Nanobody variants against a DUF7661 protein

The starting design is a 112-residue nanobody that sits, mainly by its CDR2, against a loop and a helical patch of a DUF7661 domain-containing protein from Gammaproteobacteria. All structures and binding effects here are computed predictions, not experimental findings.

Target, possibly one domain of the protein: MKPKAAVQRFYYDVFGSTMRADRVSGQWQLFRVSAEGKSSRVGDISIPDDMQEVELITFLDDMFHEYASPTNNRVKKRR

Starting binder: EVQLVESGGGLVQAGGSLRLSCVASGIDLSKDRMAWYRQPPGNERDWVATIRGKMYRLADSVKGRFTVSRDNAKNTLYLQMNSLEPEDTATYYCWDNEGDIWGQGTLVTVSS

In silico complex, binder last:
């Protein structure tokens, strides 16, 4: 019986919205996370497979920058 | 001098397709964050798409119908628009984030 691969999950505050990036089998998957804890897949975005975890904050800032406002002007890592 | 020049707009029937081009001069687009915005008549500019390198994102309103791409050899950004709807009628602008430079815009009119 093979052990299941560990799923690495990283949470971000993306200009006021909570998003979760999952590292699964050498790929990144991105999810919006509601206040109730429900996740929905973000499927209209390209994420390079070789992107490192430390690069995610800049990537999210770039790709979602249209959400920026004077009061929410950057992406923050949660925890 | 740095310039962005959009072209490819015009009148098209609903369900049709257009490809917009944004040709840059005076800068190299290959590493810049570039975007397409559109301004419907009488409304504010709305974000349509962002591209940097191999990374891109599209607005939900155009998902599955539009694609964004870049040809580095021609220093040109593209917006392919398929399955056009009257609600897509707008002046389309390209934007270079690093220089905060906008093109003059190209008008797209989609008739029903």
């Amino acid at each position: 019986m093979k052990p299941k691969a560990a799923v690495q999950r990283f949470y971000y505050d993306v200009f006021g919205s909570t998003m979760r990036a999952d590292r699964v089998s050498g790929q990144w998957q991105l999810f919006r996370v509601s206040a109730e804890g429900k996740s929905s897949r973000v499927g209209d975005i390209s994420i390079p497979d070789d992107m490192q975890e430390v690069e995610l904050i800049t990537f999210l800032d770039d790709m979602f920058h249209e959400y920026a406002s004077p009061t929410n002007n950057r992406v923050k890592k949660r925890r | 001098e740095v310039q962005l020049v959009e072209s490819g707009g015009g009148l098209v029937q609903a369900g049709g397709s257009l490809r917009l081009s944004c040709v840059a001069s005076g800068i190299d687009l290959s590493k810049d964050r570039m975007a397409w915005y559109r301004q419907p008549p009488g409304n504010e500019r709305d974000w349509v798409a962002t591209i940097r390198g191999k990374m891109y994102r599209l607005a939900d309103s155009v998902k599955g119908r539009f694609t964004v791409s870049r040809d580095n050899a021609k220093n040109t950004l593209y917006l392919q628009m398929n399955s056009l709807e009257p609600e897509d009628t707008a002046t389309y602008y390209c934007w270079d984030n690093e220089g905060d430079i906008w093109g003059q815009g190209t008008l797209v009119t989609v008739s029903s």

Numbering runs sequentially along each chain, not by an antibody scheme. Along the target's loop, the backbones of binder Lys54, Tyr56 and Leu58 form hydrogen bonds with Ser46 or Asp44. Binder Met55 and Arg57 lie against nonpolar side chains, including target Met63. On the helical patch, binder Arg33 and Arg52 form salt bridges with target Asp62, while binder Trp47 and Arg57 meet target Glu66. Each variant is built on and compared with the baseline, the best design so far.

1. Problem: Binder Thr50 grazes target Asp62 and Met63. Binder Arg57 lies against target Ile45, Met63 and Phe64, hydrogen-bonds to the Met63 backbone and forms a salt bridge with Glu66, though close to the like-charged Arg32. Does Thr50→Val + Arg57→Thr make a better or a worse binder? Solution: A far worse one, by prediction. No reliable pose emerges, plausibly because threonine is too short to replace arginine's contacts, although Val50 may contribute.

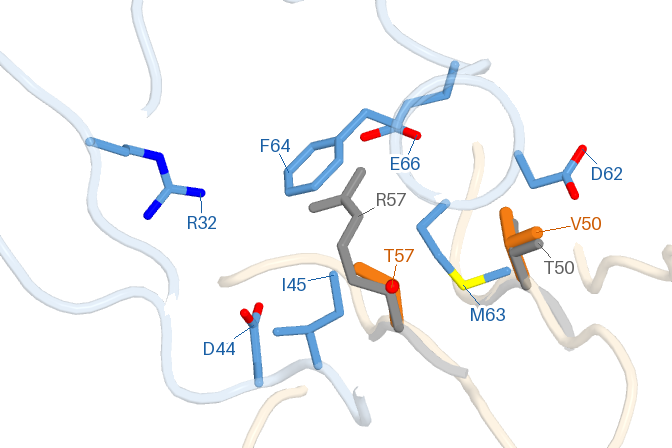
Thr50→Val + Arg57→Thr laid onto the baseline pose near target Asp62, Met63 and Glu66, with old side chains gray, new ones orange and target residues blue. Here and below, any dashes link polar atoms that lie close in one sampled model; a bond that most other predictions lack is treated as absent in the text.

2. Problem: Binder Arg33 pairs with target Asp62 and touches His65, while binder Arg57 bridges to target Glu66. What is the call on Arg33→Val + Arg57→Tyr: keep, cut or indifferent? Solution: Cut; predicted binding worsens sharply. The binder's placement becomes uncertain, perhaps because both changes take a positive charge away from an acidic surface.

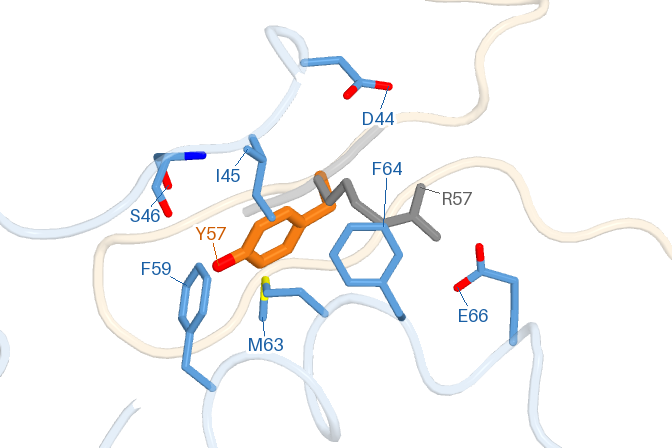
Arg57→Tyr laid onto the baseline pose near target Ile45, Met63, Phe64 and Glu66.

3. Problem: Binder Tyr56 rests against target Ser46 and bonds to it through the backbone, next to binder Arg57 and its bridge to target Glu66. Is Tyr56→Thr + Arg57→Leu an upgrade? Solution: No, a large predicted downgrade, with no dependable pose. Leucine could suit the nonpolar surroundings, but it cannot supply arginine's salt bridge or side-chain hydrogen bond, which may be the main cost.

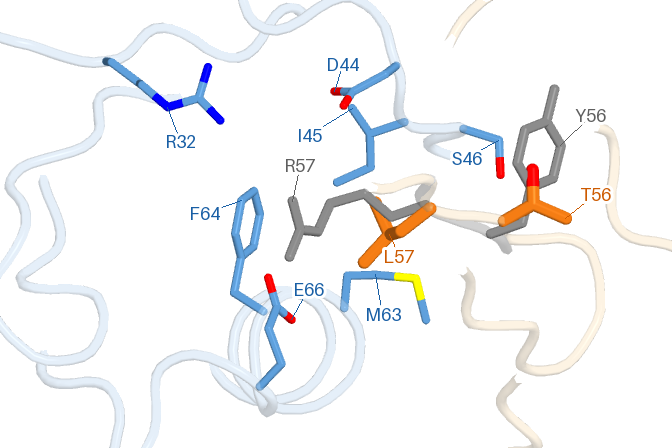
Tyr56→Thr + Arg57→Leu laid onto the baseline pose near target Ile45, Ser46 and Glu66.

4. Problem: Binder Met55 nestles against target Pro48, Phe59 and Met63, while binder Ala59 has no lasting contact. How does binding shift, if at all, with Met55→Glu + Ala59→Lys? Solution: It is predicted to shift far downward. The complex is no longer well defined. Burying glutamate in a nonpolar patch is a likely penalty, though the lysine's share is unknown.

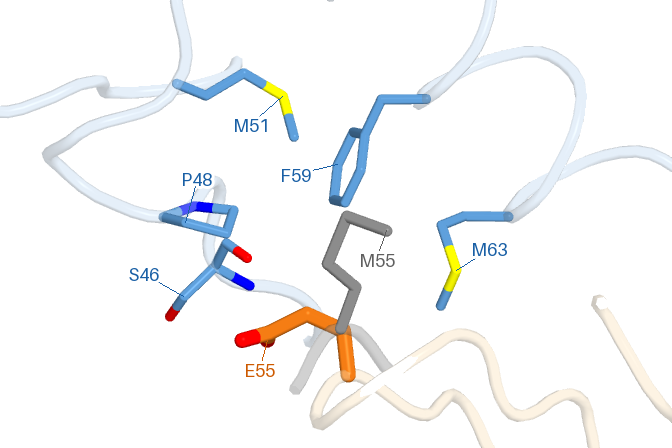
Met55→Glu beside target Pro48, Met51, Phe59 and Met63.

5. Problem: Binder Met55 and Arg57 both lean on target Met63 and its nonpolar neighbors. Is the interaction likely to be reinforced by Met55→Arg + Arg57→Tyr? Solution: No, it is predicted to be badly undermined, and no clear pose remains. The positive charge in effect moves from beside target Glu66 to a hydrophobic patch, which probably suits neither site.

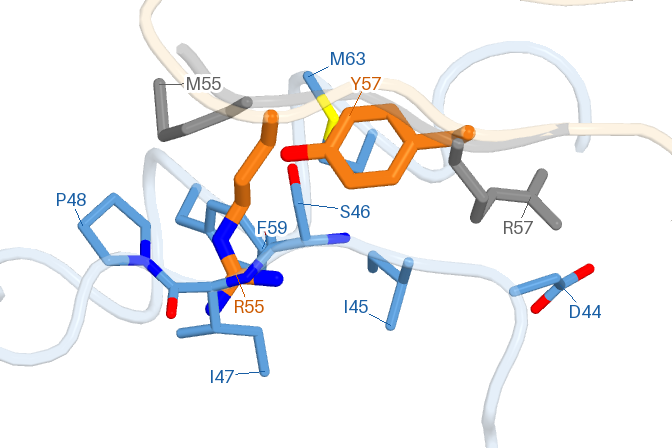
Met55→Arg + Arg57→Tyr laid onto the baseline pose near target Ile45, Pro48, Phe59 and Met63.

6. Problem: Binder Arg33 contacts target Asp62 and His65, and binder Tyr56 contacts target Ser46. Suppose Arg33→Thr + Tyr56→Met is introduced: what happens to binding? Solution: Little change is predicted, and the starting design stays the baseline. Thr33 touches and hydrogen-bonds to target Asp62, while Met56 only brushes the target. Binder Lys54, Leu58 and Lys63 lose their contacts with the target's loop, but binder Thr50 and Arg52 now press against target Met63, with Arg52 also reaching target Phe59. These gains and losses may cancel.

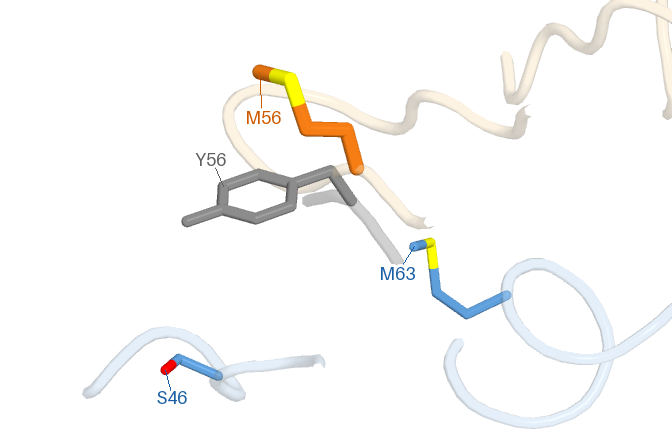
Tyr56→Met beside target Ser46 and Met63.

7. Problem: Binder Arg33 and Arg57 form salt bridges with target Asp62 and Glu66, respectively. Does Arg33→Lys + Arg57→His give a better or a worse binder? Solution: A much worse binder is predicted, one that cannot be placed with confidence. Lysine keeps its position's charge, so the shorter, mostly neutral histidine is the likelier cause, though neither change is tested alone.

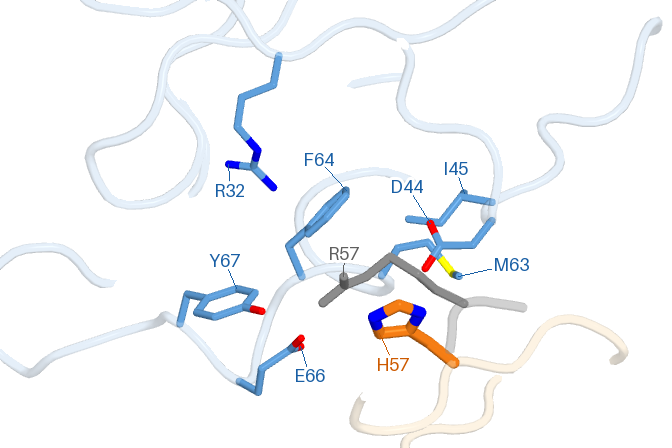
Arg57→His beside target Ile45, Met63, Phe64 and Glu66.

8. Problem: Binder Arg52 pairs with target Asp62, and binder Arg57 reaches across target Met63 to Glu66. Keep, cut or indifferent on Arg52→His + Arg57→Tyr? Solution: Cut; modelled binding falls steeply. There is no trustworthy pose to inspect, but two rings probably cannot replace the reach and charge of two arginines.

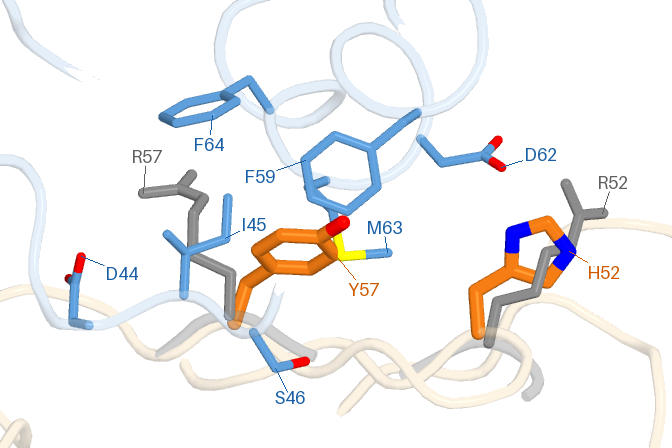
Arg52→His + Arg57→Tyr laid onto the baseline pose near target Asp62, Met63 and Phe64.

9. Problem: Binder Arg33 sits against target Asp62 and His65, whereas binder Ala59 makes no consistent contact. Is Arg33→Lys + Ala59→Tyr an upgrade? Solution: No, the prediction is a severe downgrade with an uncertain pose. The contacts do not explain it. Since threonine is tolerated at position 33 in variant 6, the bulky Tyr59 is a reasonable suspect.

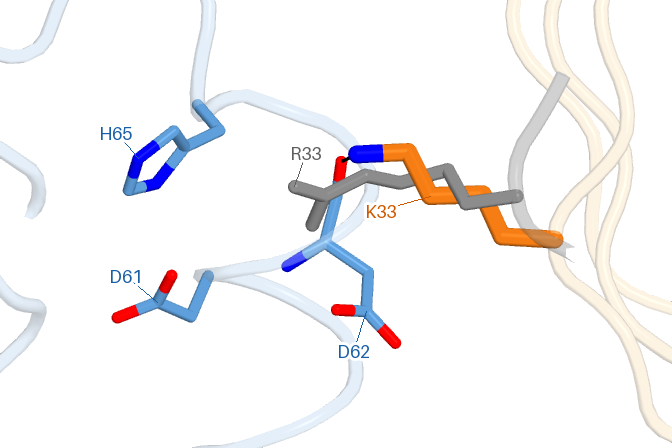
Arg33→Lys beside target Asp61, Asp62 and His65.

10. Problem: Binder Thr50 lightly touches target Asp62 and Met63, and binder Leu58 shares a backbone hydrogen bond with target Asp44. Which way, if any, does Thr50→Lys + Leu58→Arg shift binding? Solution: Strongly downward, in the prediction, leaving no settled pose. Positive charges might seem suited to these aspartates, but a long lysine may not fit where threonine sits.

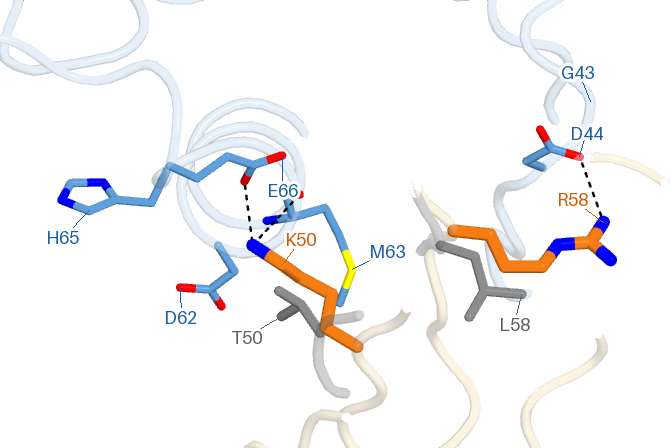
Thr50→Lys + Leu58→Arg beside target Asp44, Asp62 and Met63.

11. Problem: Binder Arg57 engages target Glu66 and the Met63 backbone, while binder Ala59 has no regular partner. Is Arg57→Lys + Ala59→Val likely to reinforce the interaction? Solution: No, it is expected to undermine it greatly. The pose is unreliable even with the charge preserved. Arginine's flat, hydrogen-bonding tip may matter, or position 59 may not accept anything larger than alanine.

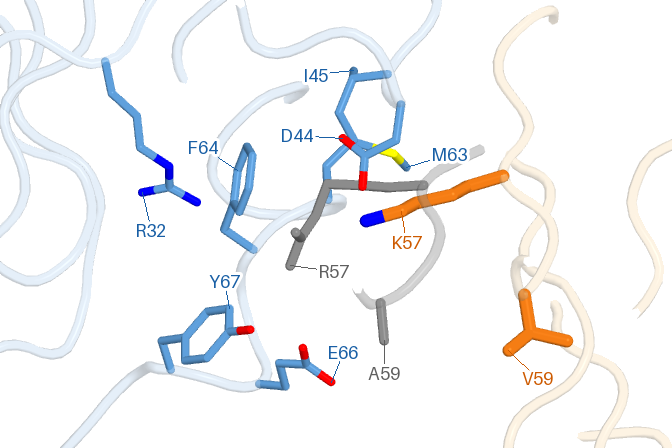
Arg57→Lys + Ala59→Val beside target Met63, Phe64, Glu66 and Tyr67.

12. Problem: Binder Arg33 bridges to target Asp62, and binder Tyr56 lies along target Ser46. What happens if Arg33→Gly + Tyr56→Ser is introduced? Solution: Predicted binding hardly changes, so the baseline stands. The pose shifts: the Gly33 backbone hydrogen-bonds to target Asp62, and Ser56 just skims target Asp44 and Met63. As in variant 6, loop contacts give way to helix contacts by binder Thr50 and Arg52, suggesting that neither original side chain is essential.

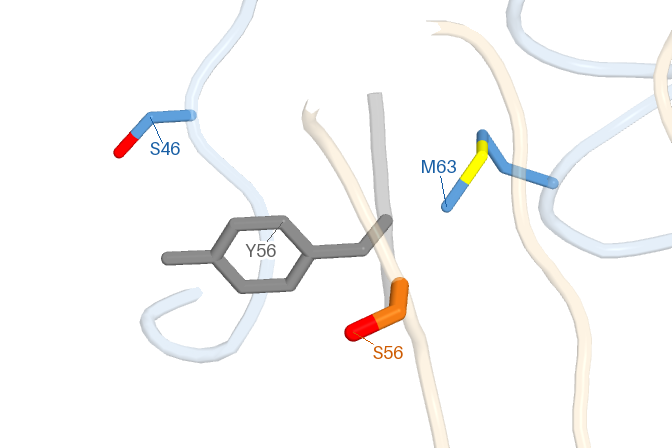
Tyr56→Ser beside target Ser46 and Met63.

13. Problem: Binder Arg57 contacts target Ile45, Met63, Phe64 and Glu66, while Gly99 in CDR3 has no stable contact. Is the binder better or worse with Arg57→Tyr + Gly99→Asn? Solution: Far worse, as computed, and without a convincing pose. Losing Arg57 seems the likelier reason, since Gly99 has no such contacts to lose.

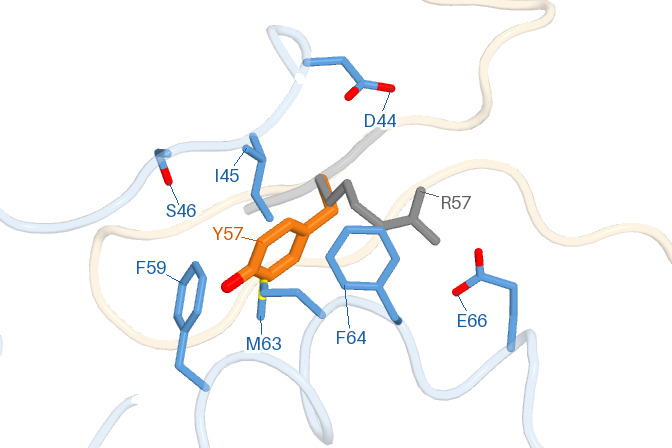
Arg57→Tyr laid onto the baseline pose near target Ile45, Met63 and Glu66.

14. Problem: Binder Tyr56 adjoins target Ser46, and binder Arg57 spans target Ile45 and the helical patch. What is the call on Tyr56→Thr + Arg57→Tyr: keep, cut or indifferent? Solution: Cut; expected binding drops heavily, and the placement is unresolved. Methionine and serine are tolerated at position 56 in other variants, so suspicion again falls on replacing Arg57.

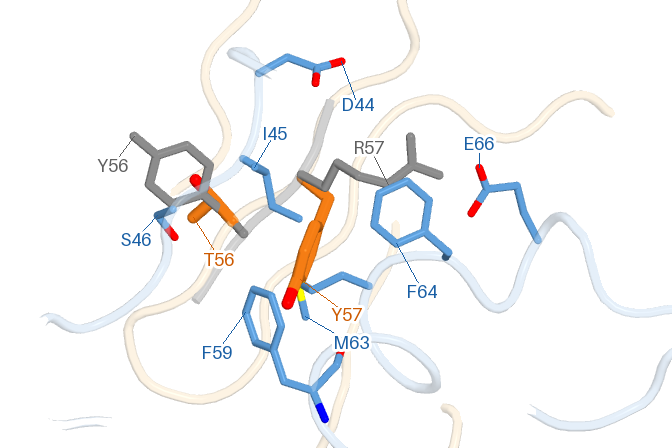
Tyr56→Thr + Arg57→Tyr laid onto the baseline pose near target Ile45, Ser46 and Met63.

15. Problem: Binder Arg33 touches target His65 and pairs with Asp62, while binder Leu58 bonds backbone to backbone with target Asp44. Is Arg33→Leu + Leu58→His an upgrade? Solution: Yes, a large predicted upgrade, and both changes enter the baseline. Leu33 still rests against target Asp62 and His65 without the salt bridge, and His58 keeps the backbone bond. These contacts do not explain the size of the gain. Leucine may fill the space with less flexibility to lose, or histidine may better suit the polar Asp44.

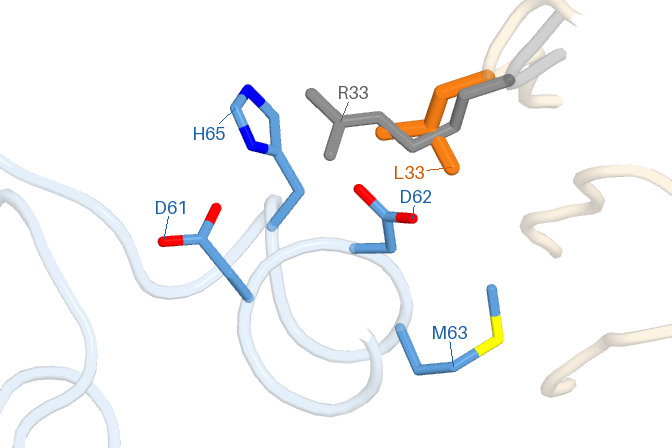
Arg33→Leu beside target Asp61, Asp62, Met63 and His65.

16. Problem: In the new baseline, binder Tyr56 lies against target Ser46, and Asn97 in CDR3 hydrogen-bonds to target His65. How does binding shift, if at all, with Tyr56→Trp + Asn97→His? Solution: It is predicted to shift upward, and this variant becomes the baseline. Trp56 keeps the backbone-to-backbone bond with target Ser46, loses the other hydrogen bond there, and spreads over Asp44, Ile45 and Ser46. His97 rests against target His65 in place of the hydrogen bond. Broader contact by either ring, or both, may account for the gain.

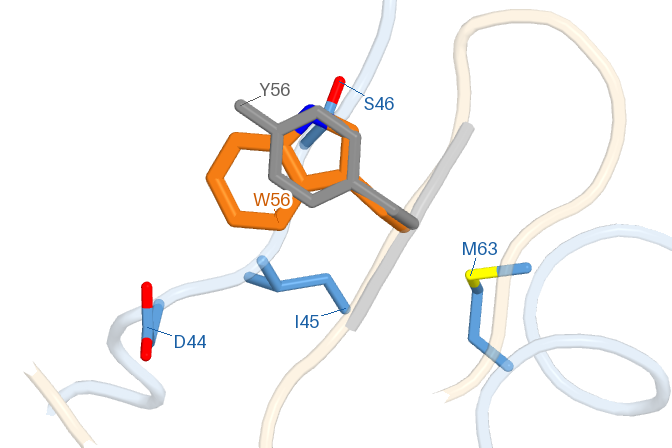
Tyr56→Trp beside target Asp44, Ile45, Ser46 and Met63.

17. Problem: Binder Trp56 covers target Asp44 through Ser46, and binder His58 now touches target Asp44 and hydrogen-bonds to it beyond their backbone link. Is the interaction likely to be reinforced by Trp56→Tyr + His58→Arg? Solution: No, it is predicted to weaken, so neither change is kept. Arg58 trades the added hydrogen bond for a salt bridge with target Asp44, while Tyr56 draws back to target Ser46 alone. The new charge pair apparently does not make up for what tryptophan and histidine provide.

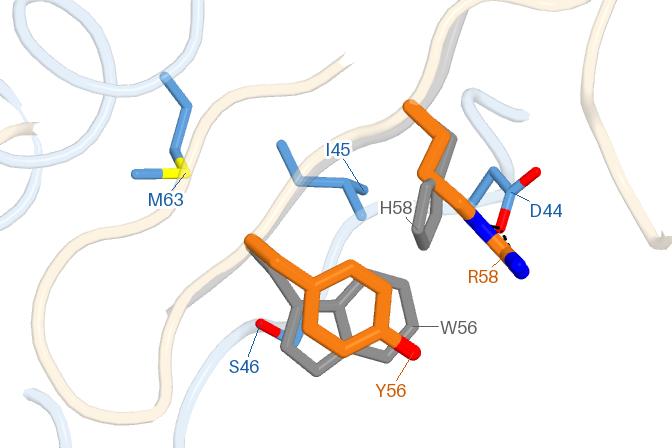
Trp56→Tyr + His58→Arg beside target Asp44, Ile45 and Ser46.

The best design overall is variant 16, carrying Arg33→Leu + Tyr56→Trp + Leu58→His + Asn97→His. It is predicted to bind far better than the starting design, with a confidently modelled interface.

Final binder: EVQLVESGGGLVQAGGSLRLSCVASGIDLSKDLMAWYRQPPGNERDWVATIRGKMWRHADSVKGRFTVSRDNAKNTLYLQMNSLEPEDTATYYCWDHEGDIWGQGTLVTVSS

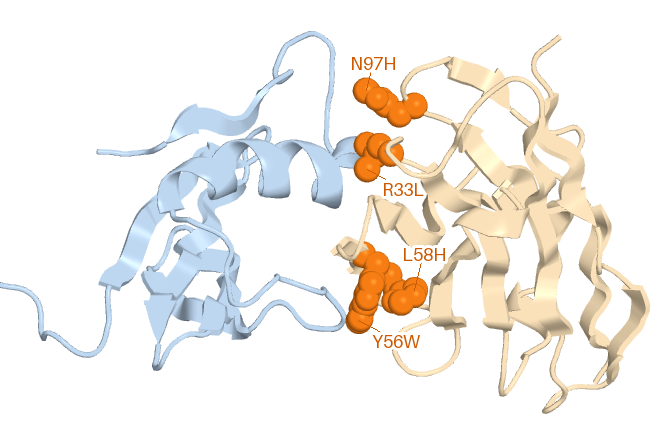
The whole final complex, with the target pale blue, the binder pale orange and the side chains that differ from the start as orange spheres.

What does this target want from a binder? The predictions favor a CDR2 whose backbone pairs with target Asp44 and Ser46 while its side chains reach the helical patch. Binder Arg57 appears central, combining nonpolar contact, a hydrogen bond and a salt bridge with target Glu66. Every variant replacing it fares far worse, though each carries a second change. The favored design also keeps nonpolar Met55 against target Pro48, Phe59 and Met63, and positive Arg52 beside target Asp62.

Around that core, the predictions favor binder Leu33 and His97 against target His65, the broad ring of Trp56 along the target's loop, and polar His58 at target Asp44. These gains come in pairs, so no change earns sole credit. The predictions argue against replacing binder Arg57, even with lysine, or putting a charge at position 55, and more tentatively against altering Thr50 or enlarging Ala59.